Our target is a DUF3299 domain-containing protein from Mucilaginibacter, or possibly one domain of it. The site combines strands and loops, offering a largely hydrophobic surface with polar groups alongside.

Target sequence: MYLFCTNTVYAQRPHLASDQIDSFNWGIIGLIKFNQVSSTEVYPVYSETVKRFENKPFELQGYMIPVQSGRNQNCFLLATLPVNQCYFCGKNGVPIMILVNMSAPIQLTFKSIKVTGKLTLENTNAVKYVPVSLEHAVLLP

We start from this 66-residue minibinder: MLSKKEKKEEARKFYGNFILFIFFIKKMKKNGKKVNKKQVKKWMKKQSKKSPLSSSMKRILLSYVA

Predicted starting complex, target first:
Amino acid sequence: MYLFCTNTVYAQRPHLASDQIDSFNWGIIGLIKFNQVSSTEVYPVYSETVKRFENKPFELQGYMIPVQSGRNQNCFLLATLPVNQCYFCGKNGVPIMILVNMSAPIQLTFKSIKVTGKLTLENTNAVKYVPVSLEHAVLLP
Amino acid sequence: MLSKKEKKEEARKFYGNFILFIFFIKKMKKNGKKVNKKQVKKWMKKQSKKSPLSSSMKRILLSYVA
């Protein structure tokens, strides 16, 4: 799909649903269901399959979602699709997001990154807290 | 430059609004309604009364609409 199809010179490809990262570990995170109990309350539901990975090293490759500007990022959301060009998420799947708490800052990049950290599952209101995180995360080559 | 605590709080706000937006989209589709930019802007106006939406979040939510 072209965001720039009205432009006679194509310099950049817009993000497509096919740019969504799919992996076994994202598949595990994708098993988490969310139960909305009010307009401001959404709770995660963790299956036994997901719980087997709790508190263990867990590797994900994804896109940084920079919630603010700055080169040095030590706490950010990681997603299966770049959020700034996710035109078809509702049609072909919604991006999955988790929180990454890095051991040391990394530079902001718009290319996908691979990280590993301790998978943490919180039984809290997702509207206020990110329930799924990688803690003490480090960047992998 | 925000502290690590402040960055974590901004991530939580972004995530929470994104989760509520996903449920809004699901509800619209379940009711047979087509989601367009006008409906998303209306939802964002209503949601901002409950929880302020950053310009970054507004841009992302609008990008979901064709």
């Amino acid at each position: 799909m072209y965001l720039f199809c009205t432009n006679t010179v194509y310099a950049q490809r817009p993000h497509l649903a096919s740019d969504q990262i799919d992996s076994f570990n994202w598949g595990i995170i994708g098993l988490i269901k969310f139960n909305q109990v009010s307009s401001t309350e959404v709770y995660p539901v963790y299956s036994e399959t997901v719980k087997r990975f709790e508190n263990k090293p867990f590797e994900l490759q994804g896109y940084m979602i920079p919630v603010q500007s700055g080169r040095n990022q030590n706490c950010f959301l990681l997603a299966t699709l770049p959020v700034n060009q996710c035109y078809f998420c509702g049609k072909n799947g919604v991006p999955i997001m988790i929180l990454v708490n890095m051991s040391a800052p990394i530079q902001l990049t718009f290319k996908s990154i691979k990280v590993t950290g301790k998978l943490t599952l919180e039984n809290t209101n997702a509207v206020k807290y990110v329930p799924v995180s990688l803690e003490h995360a480090v960047l992998l080559p | 430059m925000l502290s690590k605590k402040e960055k974590k709080e901004e991530a939580r706000k972004f995530y929470g609004n994104f989760i509520l937006f996903i449920f809004f989209i699901k509800k619209m589709k379940k009711n047979g309604k087509k989601v367009n930019k006008k409906q998303v802007k209306k939802w964002m106006k209503k949601q901002s009364k409950k929880s302020p939406l950053s310009s970054s979040m507004k841009r992302i939510l609008l990008s979901y609409v064709a």

The binder's first helix supplies most of the interface. Near its beginning, K4 and K7 meet the target loop around Q68 and N74. Further along, F14, Y15 and F18 cover a patch that includes target L77 and M97, and F23 reaches target F34. Binder I60, in the third helix, and Y64, in the tail, touch the target around V83 and C86.

Every structure and every change in binding here is computed, not measured. We compare each variant with the best design so far, which we call the reference.

## Variant 1: K7Q

The K7Q variant, modelled in complex with the target, appears to be a stronger binder. In the first helix, lysine touches target Q68 and hydrogen-bonds to the backbone of N72. Glutamine keeps these contacts and adds hydrogen bonds to the backbone of target N74 and C75, so it probably fits this loop more closely. This variant becomes the reference.

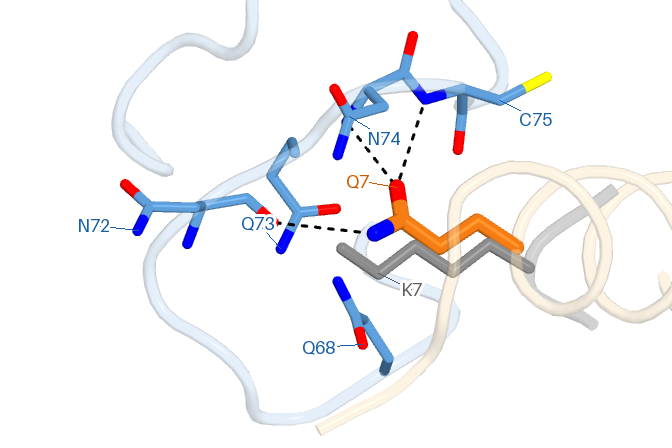
K7Q beside target Q68, N72, N74 and C75, with the old side chain in gray, the new one in orange and target residues in blue. Dashes in these pictures mark polar contacts in a single prediction; some don't hold up in repeat predictions, and the text doesn't count them.

## Variant 2: Q7N/L20N/I25W

Should we make Q7N/L20N/I25W, recognition of the target is predicted to deteriorate sharply. The shorter N7 hydrogen-bonds to target Q68 and N74 but loses glutamine's backbone bonds. Binder N20 trades packing against target V127 for a bond to the S39 backbone, while W25 still touches target F88. The lost contacts may matter, but we cannot single out one mutation.

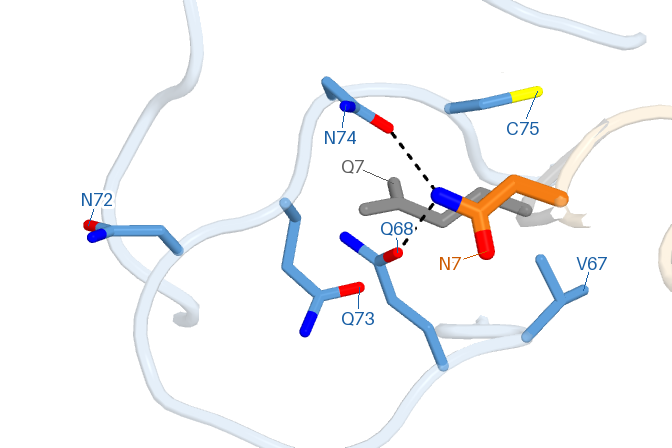
Q7N with target Q68, N72, N74 and C75.

## Variant 3: Q7M

With Q7M, the binder's predicted hold on the target is essentially unchanged. Methionine gives up the hydrogen bonds to the loop's backbone and lies against target Q68, Q73 and N74. Packing by a long, uncharged side chain can apparently stand in for those bonds. The reference keeps Q7.

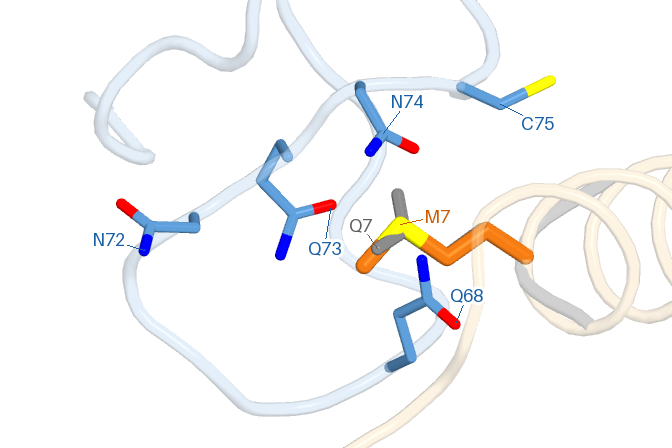
Q7M with target Q68, Q73 and N74.

## Variant 4: E10R

So here's the deal with E10R: it is predicted to bind about the same. Both side chains reach from the first helix to target V67, and arginine adds a hydrogen bond to its backbone. That the charge can be reversed with so little effect suggests a permissive position.

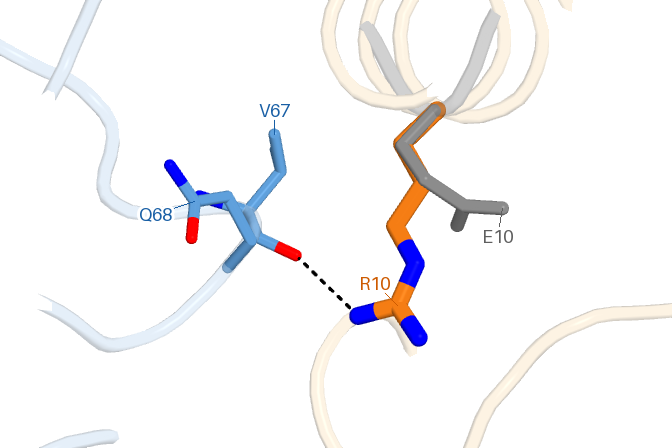
E10R with target V67 and Q68.

## Variant 5: L20F

Where L20F is made, computed affinity is preserved. The larger ring keeps leucine's contact with target V127 and extends to S39 and T40. Elsewhere, binder I60 gains target I65 and P66, while binder L2 loses its hydrogen bond to target Q68. The extra contacts bring no net advantage, so we keep L20.

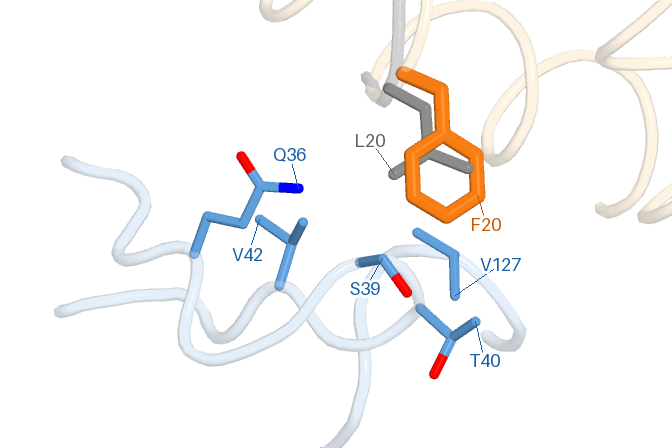
L20F with target S39, T40 and V127.

## Variant 6: Q7W/F18Y/I22G

The Q7W/F18Y/I22G variant, modelled with the target, looks like a weaker binder. W7 rests on the target loop without glutamine's backbone bonds. Y18 gains a bond to the backbone of target P95, but G22 only grazes target V94, where isoleucine meets both Y87 and V94. Glycine also tends to destabilize helices, so positions 7 and 22 are both plausible causes.

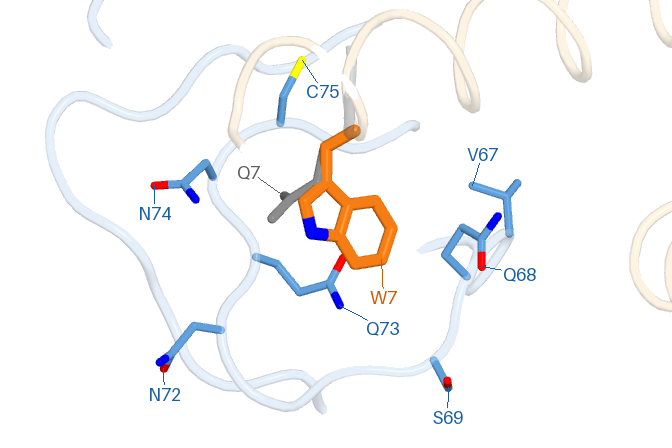
Q7W with target V67, Q68 and Q73.

## Variant 7: R12Y/Y15F/A66M

Should we make R12Y/Y15F/A66M, recognition is expected to stay much as it is. Y12 spreads from target Y129 onto K128 and V130. F15 keeps tyrosine's hydrophobic neighbours and adds target A126. At the binder's very end, M66 leaves target C89 and just brushes C86. These shifts may be individually small or may offset one another.

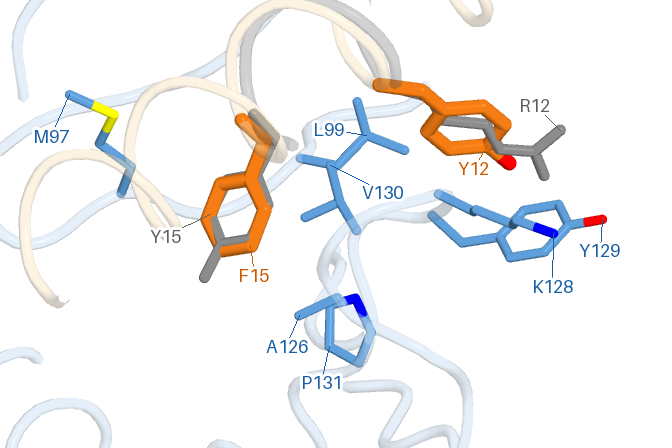
Y15F and R12Y with target M97, A126, K128, Y129 and V130.

## Variant 8: K8H/R12M/F14V

With K8H/R12M/F14V, the modelled hold loosens. H8 and M12 retain their target partners, C75 and Y129 respectively. V14 keeps target L77 but loses I65 and M97, and nearby binder A11 comes off target L77. Valine's branched side chain is a poor helix former and may disturb the local fit, though its effect is not isolated here.

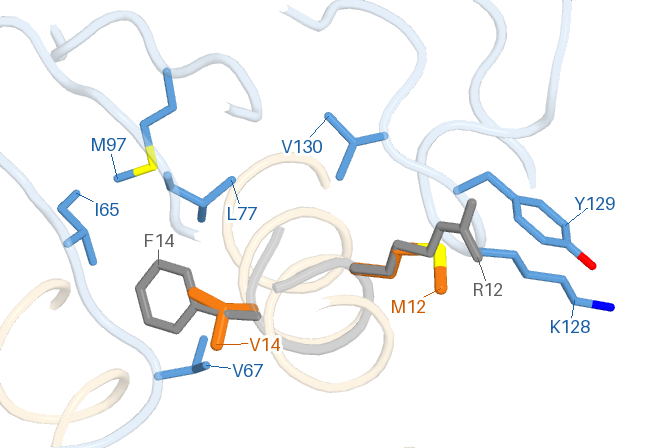
R12M and F14V with target I65, L77, M97 and Y129.

## Variant 9: G16F

Here's the story with G16F: predicted binding stays about level. Glycine, in the first helix, scarcely reaches the target, whereas phenylalanine settles against T40, V42, A126 and V127. Meanwhile, binder I19 and F23 lose target V42, and binder L20 loses target V127. The ring seems to take over surface that its neighbours already cover.

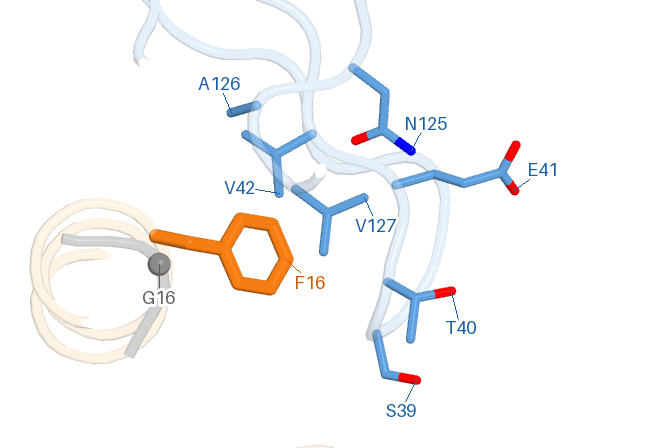
G16F with target T40, V42, A126 and V127.

## Variant 10: A11V/Y15F/F18M

Where A11V/Y15F/F18M is made, predicted affinity holds steady. V11 reaches beyond target L77 to C75, F76 and L99. However, F15 loses target M97, and M18 keeps that residue but loses target P95. Better filling at one turn of the helix may be balanced by thinner coverage further along.

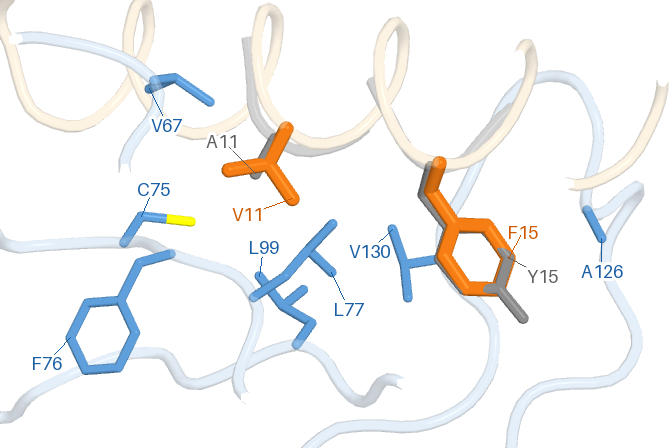
Y15F and A11V with target C75, L77, L99 and V130.

## Variant 11: L20H

The L20H variant, modelled in the complex, seems no different as a binder. Histidine sits against target V127, just as leucine does. Together with L20F, this suggests that the contact accepts several sizeable side chains, even a fairly polar one.

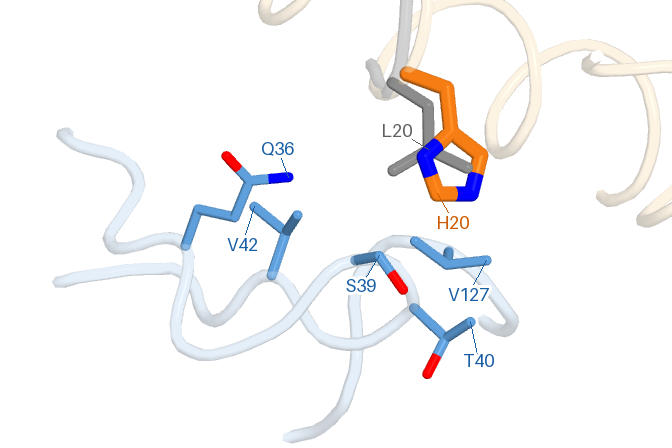
L20H with target S39, T40 and V127.

## Variant 12: Q7M/F14D/Y64E

Should we make Q7M/F14D/Y64E, recognition of the target is predicted to improve. M7 lies against target V67, Q73 and N74. D14 gives up phenylalanine's packing with target I65, L77 and M97 and only skims the surface. In the tail, E64 loses tyrosine's packing and the backbone hydrogen bonds to target Y87 and F88.

Elsewhere, binder K8 gains target L99, binder F18 gains target F88, and binder S56 bonds to the backbone of target P66. The mutated residues' own contacts do not explain the gain, but perhaps removing bulk lets the binder settle differently. All three mutations enter the reference.

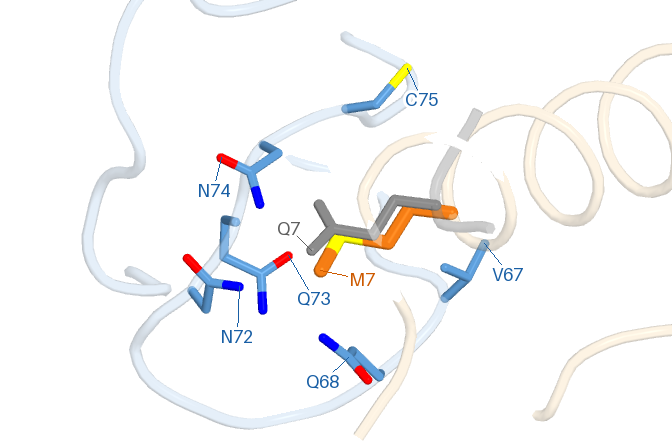
Q7M with target V67, Q73 and N74.

## Variant 13: Y15F

With Y15F, the computed hold is much the same. Phenylalanine keeps target L77, M97, A126, V130 and P131, and adds F34. Since this mutation stands alone, we can infer that the hydroxyl is dispensable and the ring does the packing. The reference retains Y15.

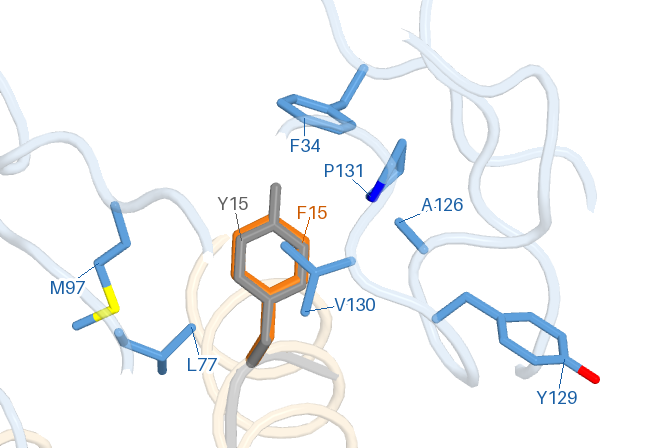
Y15F with target F34, L77, M97, V130 and P131.

## Variant 14: D14F

So here's the deal with D14F: it is predicted to bind worse. The restored ring regains target I65, L77 and M97, yet binder K8 loses target L99 and binder S56 loses its bond to target P66. This isolates position 14: in this background, the model prefers aspartate. A ring that fits locally may prevent better contacts elsewhere.

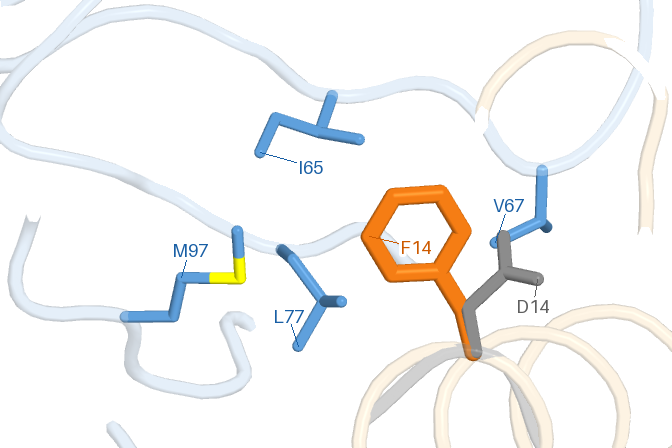
D14F with target I65, V67, L77 and M97.

## Variant 15: M7Q/D14F/Y15F

Where M7Q/D14F/Y15F is made, predicted affinity slips. Q7 recovers its bonds to the target loop's backbone, F14 returns to the hydrophobic patch, and F15 keeps tyrosine's partners. Again, binder K8 and S56 lose target L99 and P66. D14F is the likeliest cause, since it produces a similar result alone.

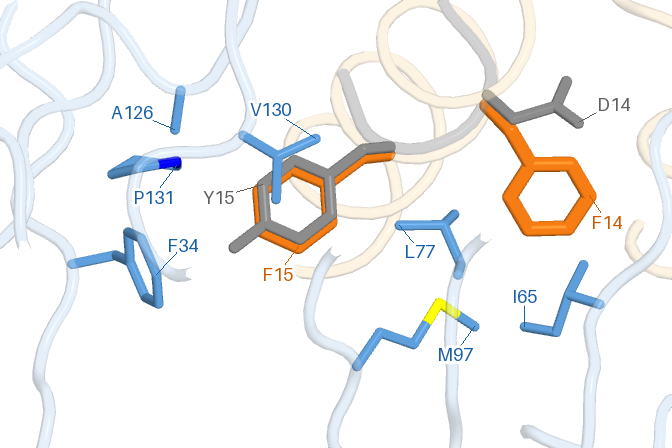
Y15F and D14F with target I65, L77, M97 and V130.

## Variant 16: L2F/E10P/I60L

The L2F/E10P/I60L variant, as modelled, appears to be a far weaker binder. In the opening loop, F2 finds no lasting partner, losing leucine's packing and backbone bond with target Q68. P10 still touches target V67, but proline lacks the backbone hydrogen a helix relies on. In the third helix, L60 keeps target V83 and loses I65 and Y87. Any of these changes could contribute.

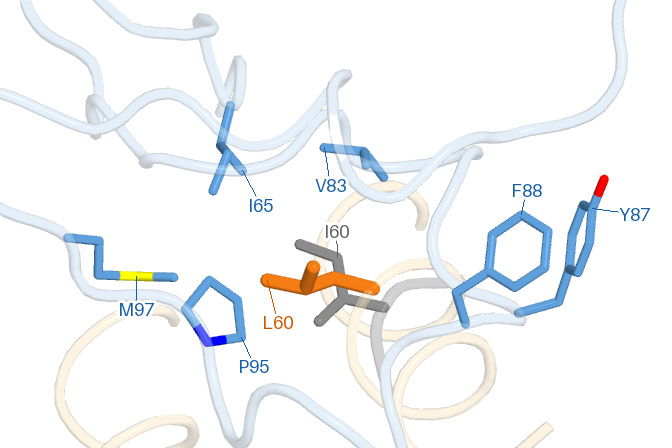
I60L with target I65, V83 and Y87.

## Variant 17: I22P

Should we make I22P, recognition is expected to deteriorate. Isoleucine rests against target V94, while proline makes only glancing contact with target F88. Binder F18, one turn away, also loses target V94. Proline probably both removes useful packing and distorts the first helix.

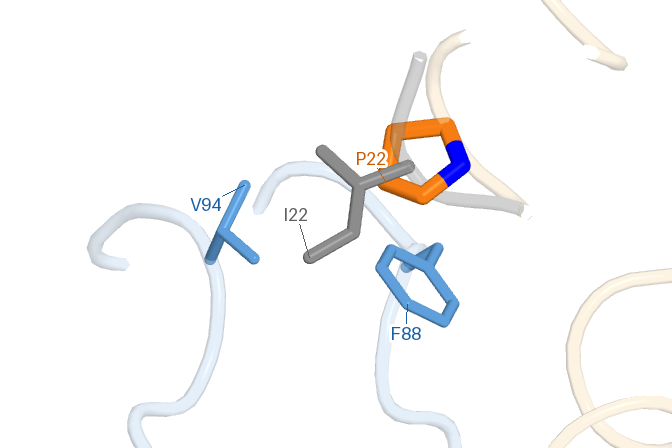
I22P with target F88 and V94.

## Variant 18: R12E

With R12E, the predicted hold is about unchanged. Glutamate lies against target Y129, as arginine does, despite the opposite charge. Tyrosine and methionine at this position also keep that contact, which suggests it depends little on side-chain chemistry. We retain R12.

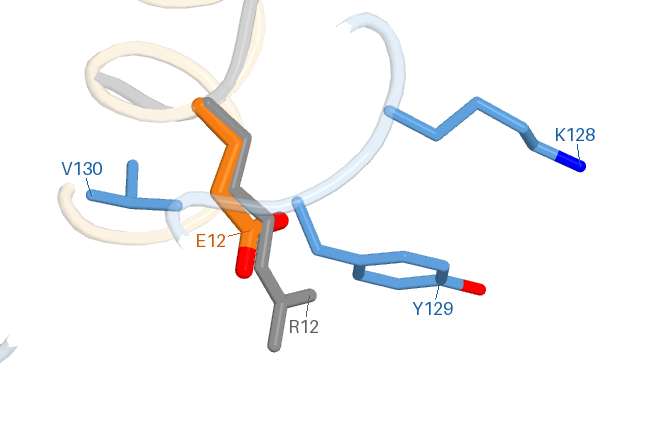
R12E with target K128, Y129 and V130.

## What this target wants

The best design overall is variant 12, which differs from the start by K7M/F14D/Y64E. It is predicted to bind far better than the starting design, and its interface is modelled with confidence.

Final sequence: MLSKKEMKEEARKDYGNFILFIFFIKKMKKNGKKVNKKQVKKWMKKQSKKSPLSSSMKRILLSEVA

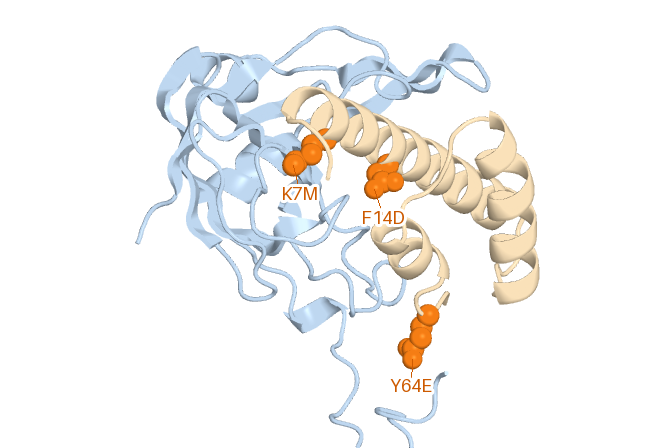
The whole final complex, with the target in pale blue, the binder in pale orange and the side chains of K7M/F14D/Y64E as orange spheres.

The predictions favor an intact first helix with a hydrophobic face. An aromatic ring at binder position 15, tyrosine or phenylalanine, covers target L77, M97 and V130. Binder F18 and I22 cover target V94, while binder I19 and F23 meet target F34 and V42. From the third helix, I60 adds hydrophobic contact with target I65, V83 and Y87, and S56 bonds to the backbone of target P66.

At binder position 7, the predictions favor a long, flexible, uncharged side chain, either glutamine or methionine. At position 14 they favor aspartate over phenylalanine in the final background, although the valine variant warns that being smaller may not be enough. E64 belongs to the best design, but its own contribution is untested. Binder positions 10, 12, 16 and 20 accept the single substitutions tried without predicted gain.

The predictions argue against proline at position 22. With less certainty, because other mutations accompany them, they also discourage glycine at 22, proline at 10, and asparagine or tryptophan at 7. Extra hydrophobic contact does not reliably raise predicted affinity here, so we should judge each side chain by what happens across the whole interface.